# Fitting a helical minibinder to a YdhG-like domain

A surface that mixes charged side chains with aromatic and aliphatic ones poses a chemical problem. A binder must cover the nonpolar patches while finding partners for the polar groups it takes out of water. Here that surface is formed by strands and loops of a YdhG-like domain-containing protein, and the minibinder has 83 residues.

Target sequence: MATKEPAMRPTGADVEEFLASVPDENRRDDARKVMAIMHEITGEPPAMWGPSIIGFGRYRYRYESGHEGEAPVAGLSPRKPHLVVYLIGDYAKKYASTLARLGPHKLGKSCLYLKRLSDVDESVLRELIERSMRVSRGVGRANA

Starting binder: GRLAAFRALQRRLRTDPAAINDFLDLMDEVRDDPALLRAFLRIIARVGGDEIYDALRWQERHESPSFPGVDELFREALALYRR

Backbone model:
Amino acid sequence: MATKEPAMRPTGADVEEFLASVPDENRRDDARKVMAIMHEITGEPPAMWGPSIIGFGRYRYRYESGHEGEAPVAGLSPRKPHLVVYLIGDYAKKYASTLARLGPHKLGKSCLYLKRLSDVDESVLRELIERSMRVSRGVGRANA
Amino acid sequence: GRLAAFRALQRRLRTDPAAINDFLDLMDEVRDDPALLRAFLRIIARVGGDEIYDALRWQERHESPSFPGVDELFREALALYRR
Repeated sequence: MATKEPAMRPTGADVEEFLASVPDENRRDDARKVMAIMHEITGEPPAMWGPSIIGFGRYRYRYESGHEGEAPVAGLSPRKPHLVVYLIGDYAKKYASTLARLGPHKLGKSCLYLKRLSDVDESVLRELIERSMRVSRGVGRANA
Repeated sequence: GRLAAFRALQRRLRTDPAAINDFLDLMDEVRDDPALLRAFLRIIARVGGDEIYDALRWQERHESPSFPGVDELFREALALYRR
């Protein structure tokens, strides 16, 4: 009767081709550095998730509606105004002291917006990504 | 103005898959203005299709702003897609 709602999935598009299409050299360089960090932390190769999201690994989740989806364990998106780093969990409250050490950033609901990677403390960023990965492992590794 | 840009993007999204990148750029420009975000979401949600729905879900889950009523804006937009 009811059909399954659409869900985010890896697209199969070429990550390096996507990065080459990002016109700002600083954005590309910062994205590559964050990708290296995420690869190191997750042990996973990058994949495109939608038109601009570079993700590492995957986990399954369920909304309150009963809809199921998949998401990357770690992910980033090089956007025109900023680099987006996706974080999972209720991190704004739980990690407030860690975020205070990061350097300039803007918070989204489940992400960080960074102008330049060189403006932030990379070891703090690694800590945030590691904590986010542990949250996603607790939620969804049963589906691997 | 801004509404004309939203409607132009809406038309492009129906025929040009690459327009989704412009969707993300325009979302980034308007997300912190409640009136503009409301107008944007209502116009774009009517495009339909799995890719737009998935993008709206991702935005709602990860990048929605924190002003009062924002959750209702995304819920309304996602409901229009389902019809």

All structures are computed, and each mutation's effect is inferred from the predicted interface rather than measured. Mutations are always in the binder, and target residues are labelled as such. Each mutant is compared with the working design, the best so far.

## 1. D50L and E63M

What happens when two acids in helix 4 become nonpolar?

Result: Predicted binding is much weaker. L50 settles against target P6, but M63 gives up the glutamate's salt bridge to target R79 and hydrogen bonds to target Y86 and Y113. Methionine cannot replace that polar network, the likely source of the damage.

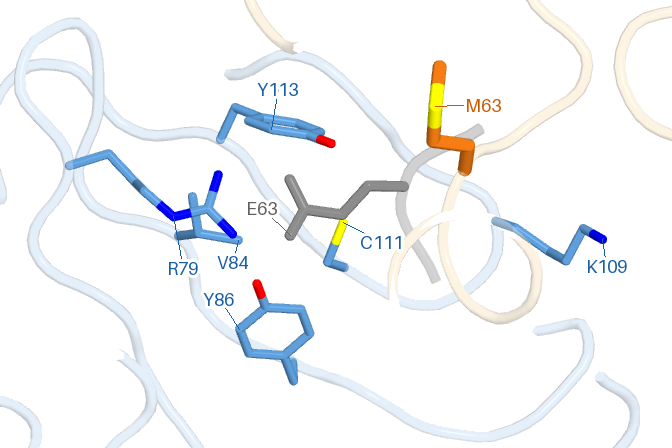
E63M near target R79, Y86 and Y113, with the old side chain gray, the new one orange and target residues blue. The close-ups each come from a single predicted structure, whose polar contacts are dashed; the text counts only contacts that most of the models share.

## 2. E60Y and D71L

How do tyrosine in helix 4 and leucine in helix 5 compare with acids?

Result: The modelled interface deteriorates sharply. The binder shifts, losing the hydrogen bond from E60's backbone to target K109, and neither new residue finds a lasting partner. Negative charge near this lysine may help position the binder.

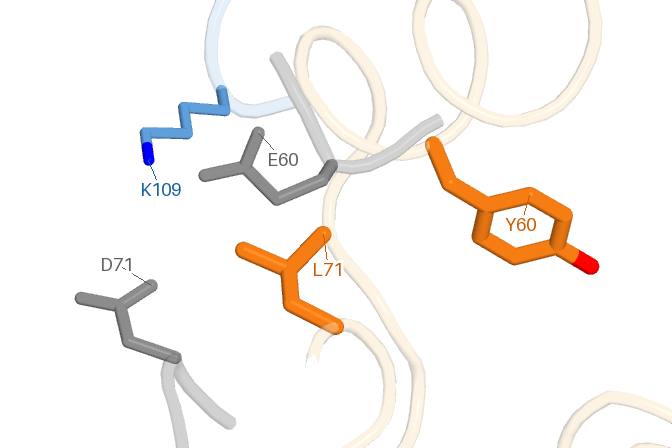
E60Y and D71L with target K109.

## 3. Y53A and E63M

What if methionine at 63 comes with a smaller residue at 53?

Result: This mutant is predicted to bind far worse. A53 still touches target P6, while M63 again abandons target R79, Y86 and Y113. Two different pairings now implicate the loss of E63, though neither isolates it.

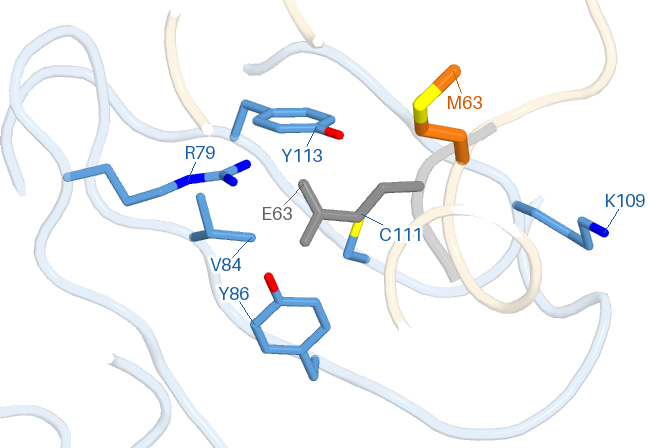
E63M with target R79, Y86, K109 and Y113.

## 4. D54E and H62G

What follows from lengthening one helix 4 side chain and removing another?

Result: Predicted binding is greatly reduced, and the binder cannot be placed reliably. In the working design, D54 hydrogen-bonds to the backbone of target A7. H62 rests against target Y86 and forms backbone hydrogen bonds with target K109 and S110. Glycine removes the ring and may loosen that backbone.

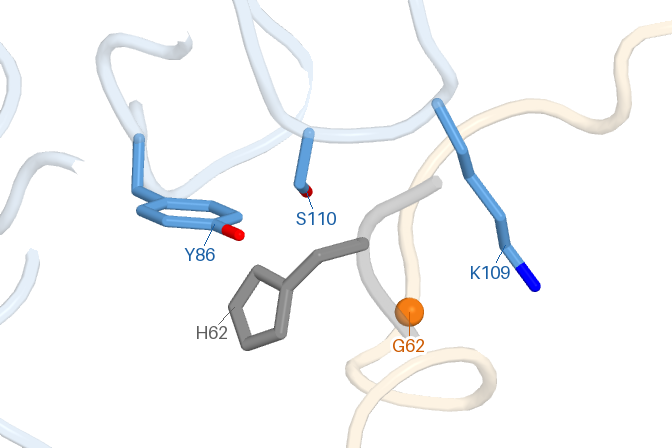
H62G laid onto the earlier pose, with target Y86, K109 and S110.

## 5. L24M and R57Q

What do methionine in helix 2 and glutamine in helix 4 do?

Result: The modelled interface improves. Where leucine only grazed the surface, flexible M24 lies against target P51, I53 and R79, and binder N21 gains a hydrogen bond to target S52. Q57 forfeits arginine's salt bridge to target E5 and its contact with target Y63. The better fit at 24 plausibly outweighs this, and both mutations enter the working design.

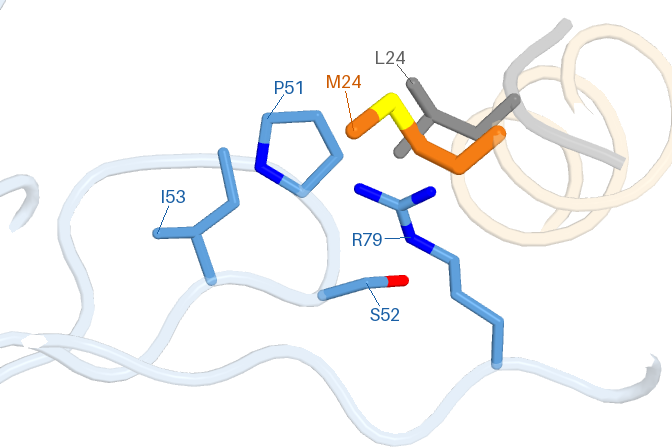
L24M with target P51, S52, I53 and R79.

## 6. M27Y and P65G

How does the binder respond to a ring in helix 2 and glycine in a loop?

Result: Predicted binding is weaker. Neither original residue holds the target, and Y27 only brushes target Y113. Binder D28 and R31 gain contact with that tyrosine, but M24 leaves target P51 and I53. Helix 2 may be trading down, or glycine may make the loop too flexible.

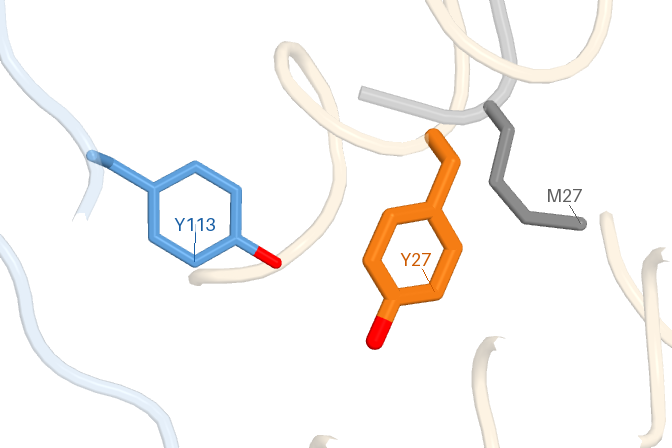
M27Y with target Y113.

## 7. R31I and R61M

What is the effect of making two arginines nonpolar?

Result: The mutant is predicted to bind much more weakly. I31 removes a positive charge near target R79, which should ease repulsion. However, M61 swaps arginine's hydrogen bond to target Y59 and contact with target Y61 for contact with target Y63. Arginine's length and polar tip may suit these tyrosines better.

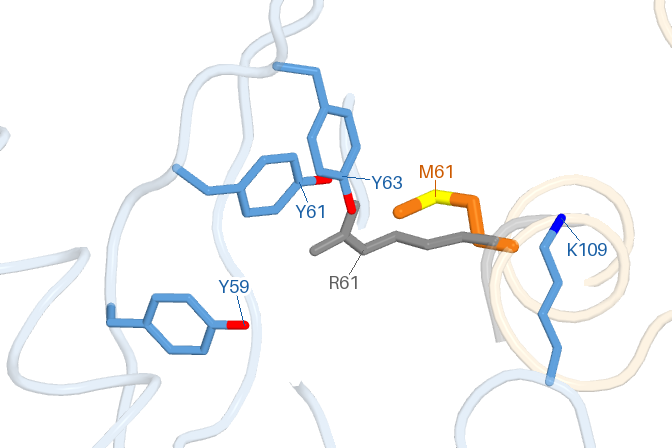
R61M with target Y59, Y61 and Y63.

## 8. Y53F and E63N

What happens when 53 loses its hydroxyl and 63 becomes a short amide?

Result: Predicted binding falls steeply, leaving no trustworthy arrangement. Phenylalanine keeps the ring that met target P6. Asparagine, although polar, lacks glutamate's reach and its charge for target R79, so polarity alone is probably insufficient at 63.

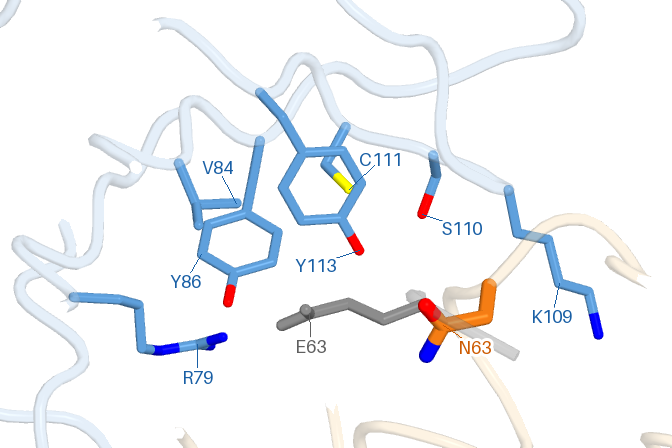
E63N laid onto the earlier pose, with target R79, Y86 and Y113.

## 9. M24Y and W58F

How does the design fare with tyrosine at 24 and a smaller aromatic at 58?

Result: The modelled interface deteriorates badly. F58 still meets target M8, I53 and Y86, but no longer reaches target P72. Lacking tryptophan's ring NH, it also loses the hydrogen bond to target Y86. Y24 drops contact with target I53, so both mutations may contribute.

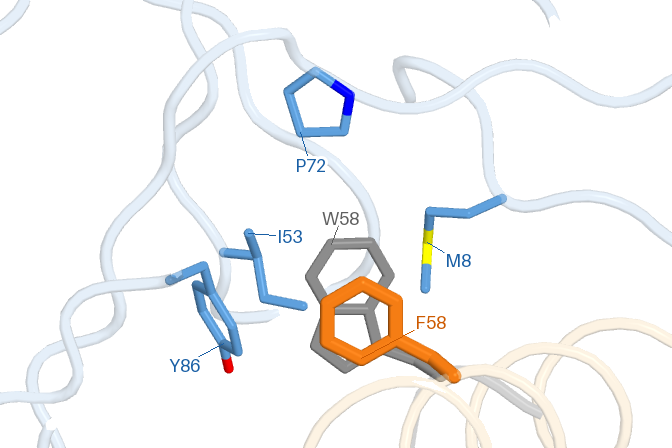
W58F with target M8, I53, P72 and Y86.

## 10. M24F and Q57M

What comes of phenylalanine at 24 and methionine at 57?

Result: The pair is predicted to bind worse. F24 keeps target R79 but loses target P51 and I53, while M57 merely skims target Y63. As with tyrosine, binder N21's hydrogen bond disappears, suggesting that a rigid ring fits here less well than a flexible chain.

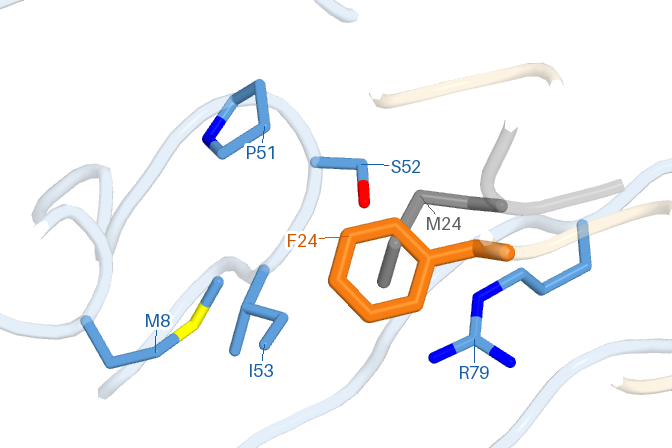
M24F with target P51, S52, I53 and R79.

## 11. D54A and A55W

What if neighbouring side chains in helix 4 shrink and grow?

Result: Predicted binding is stronger. Alanine at 55 scarcely reached target P51, whereas tryptophan spans target M8, P51, I53 and R79, taking over the last two from binder M24. A54 keeps aspartate's contact with target M8 and adds target A7, and binder E60 gains a salt bridge to target K109. Covering more nonpolar surface probably helps, though the two mutations cannot be separated. Both join the working design.

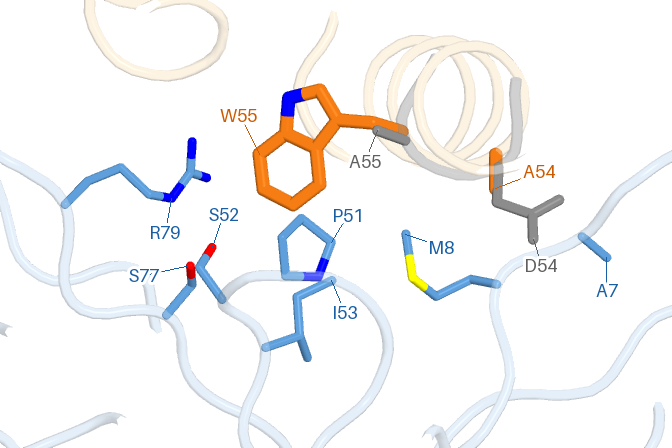
D54A and A55W with target A7, M8, P51, I53 and R79.

## 12. I20V and E63L

How does a shorter residue at 20 combine with leucine at 63?

Result: Predicted binding is far weaker, and no dependable placement emerges. Valine trims the side chain that touched target P51. Leucine offers neither charge nor side-chain hydrogen bonds to target R79, Y86 and Y113, consistent with the other replacements of E63.

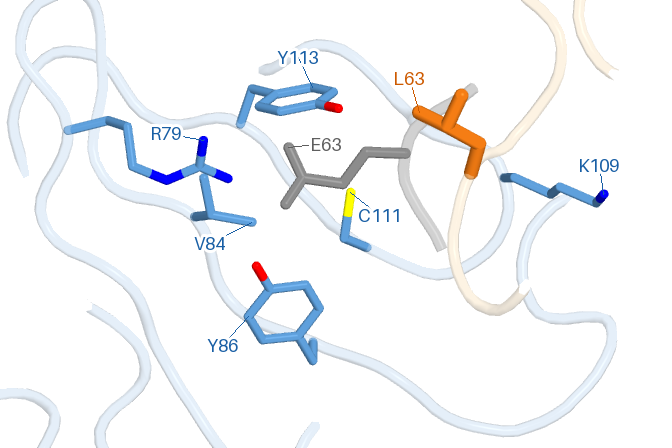
E63L laid onto the earlier pose, with target R79, Y86 and Y113.

## 13. I20A and R61P

What do alanine in helix 2 and proline in helix 4 bring?

Result: The mutant is predicted to bind far worse, with its position uncertain. Alanine removes most of the side chain facing target P51. Proline removes the arginine lying against target Y61 and, having no backbone NH, may distort the helix just before binder H62 and E63.

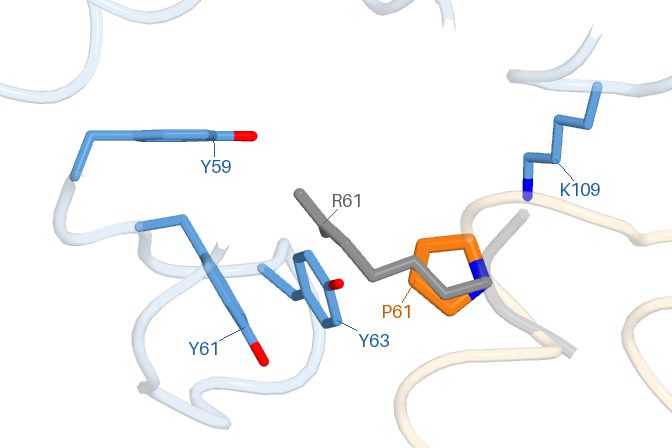
R61P with target Y59, Y61 and Y63.

## 14. D28S and F67H

What changes with serine in helix 2 and histidine in a loop?

Result: Predicted binding is reduced. S28 loses aspartate's salt bridge to target R79 and only grazes target P81 and H82. Neither residue at 67 engages the target. The missing charge pair is a likely cause, although F67H could act through the binder's fold.

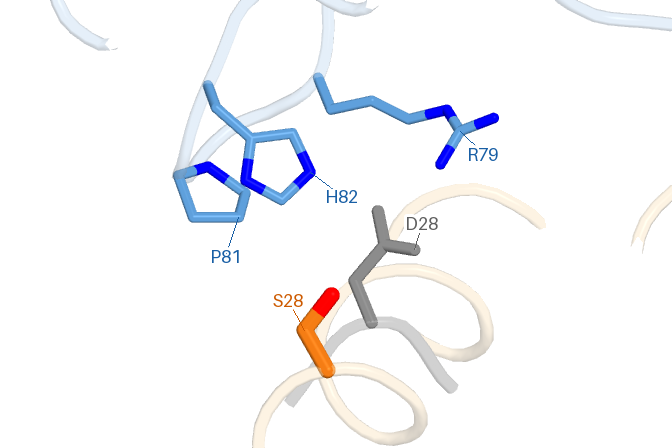
D28S with target R79, P81 and H82.

## 15. Q59L and E60F

What happens when adjacent polar residues in helix 4 turn hydrophobic?

Result: The modelled interface deteriorates. F60 keeps the backbone hydrogen bond to target K109 but cannot form the salt bridge, and L59 loses glutamine's faint contact with target R79. Together with the E60Y mutant, this suggests that an acid suits 60 better than a ring.

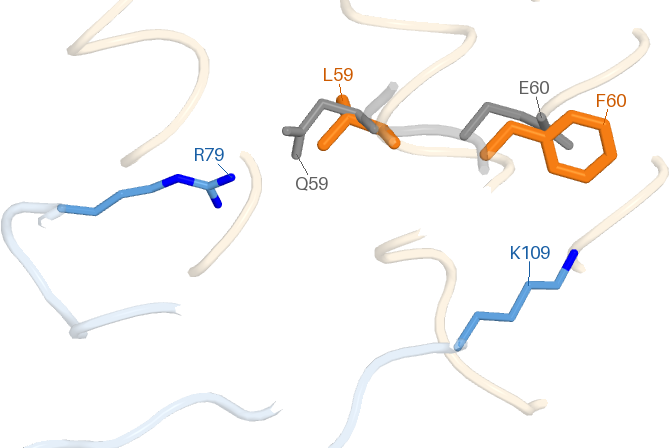
Q59L and E60F with target R79 and K109.

## 16. L41A and Y53A

What is the effect of alanines in helices 3 and 4?

Result: Predicted binding is greatly reduced, and the model cannot settle on a placement. Alanine at 53 removes the tyrosine that hydrogen-bonds to target E5 and rests on target P6. L41 makes no lasting contact with the target, so any harm there probably comes from weakening the binder's own fold.

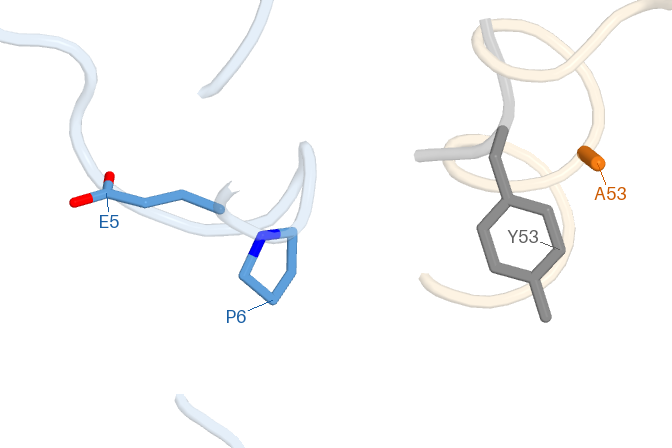
Y53A with target E5 and P6.

## 17. W55L and W58F

How do smaller hydrophobic residues compare with the two tryptophans?

Result: This mutant is predicted to bind more weakly. L55 only brushes target M8, giving up target P51, I53 and R79. F58 loses target A71 and P72 and the hydrogen bond to target Y86. Both seem too small for the surface that tryptophan covers.

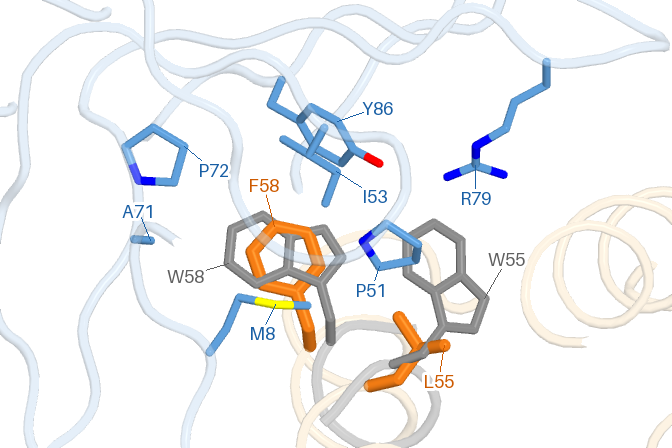
W55L and W58F with target M8, P51, I53, P72 and Y86.

## The final design

The best design overall is mutant 11, carrying L24M, D54A, A55W and R57Q. Its interface is confidently modelled, and it is predicted to bind better than the starting binder.

Final sequence: GRLAAFRALQRRLRTDPAAINDFMDLMDEVRDDPALLRAFLRIIARVGGDEIYAWLQWQERHESPSFPGVDELFREALALYRR

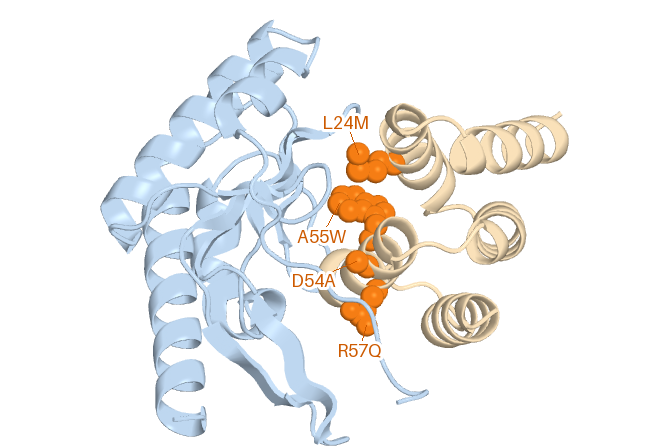
The final complex, with the target pale blue, the binder pale orange and side chains that differ from the start as orange spheres.

## What this target wants

Because mutations came in pairs, preferences at single positions are inferences. The predictions favor an interface carried mainly by helix 4. Tryptophans at binder 55 and 58 cover the patch around target M8 and I53, with W58 also hydrogen-bonding to target Y86. Beside them, small A54 fits against target A7 and M8, and Y53 meets target E5 and P6.

Further along, the predictions favor glutamate at 63 for target R79, Y86 and Y113, and at 60 for target K109. Arginine at 61 lies against target Y61, and histidine at 62 meets target Y86 and S110. Helix 2 supports these with isoleucine at 20 and flexible methionine at 24 near target P51, plus aspartate at 28 for target R79.

The predictions argue against uncharged replacements for these acids, especially E63, and against rings at 24, smaller residues in place of the tryptophans, and proline or glycine at 61 and 62 respectively. They favor adding hydrophobic bulk where there is nonpolar surface to cover, while keeping the binder's partners for target R79 and K109.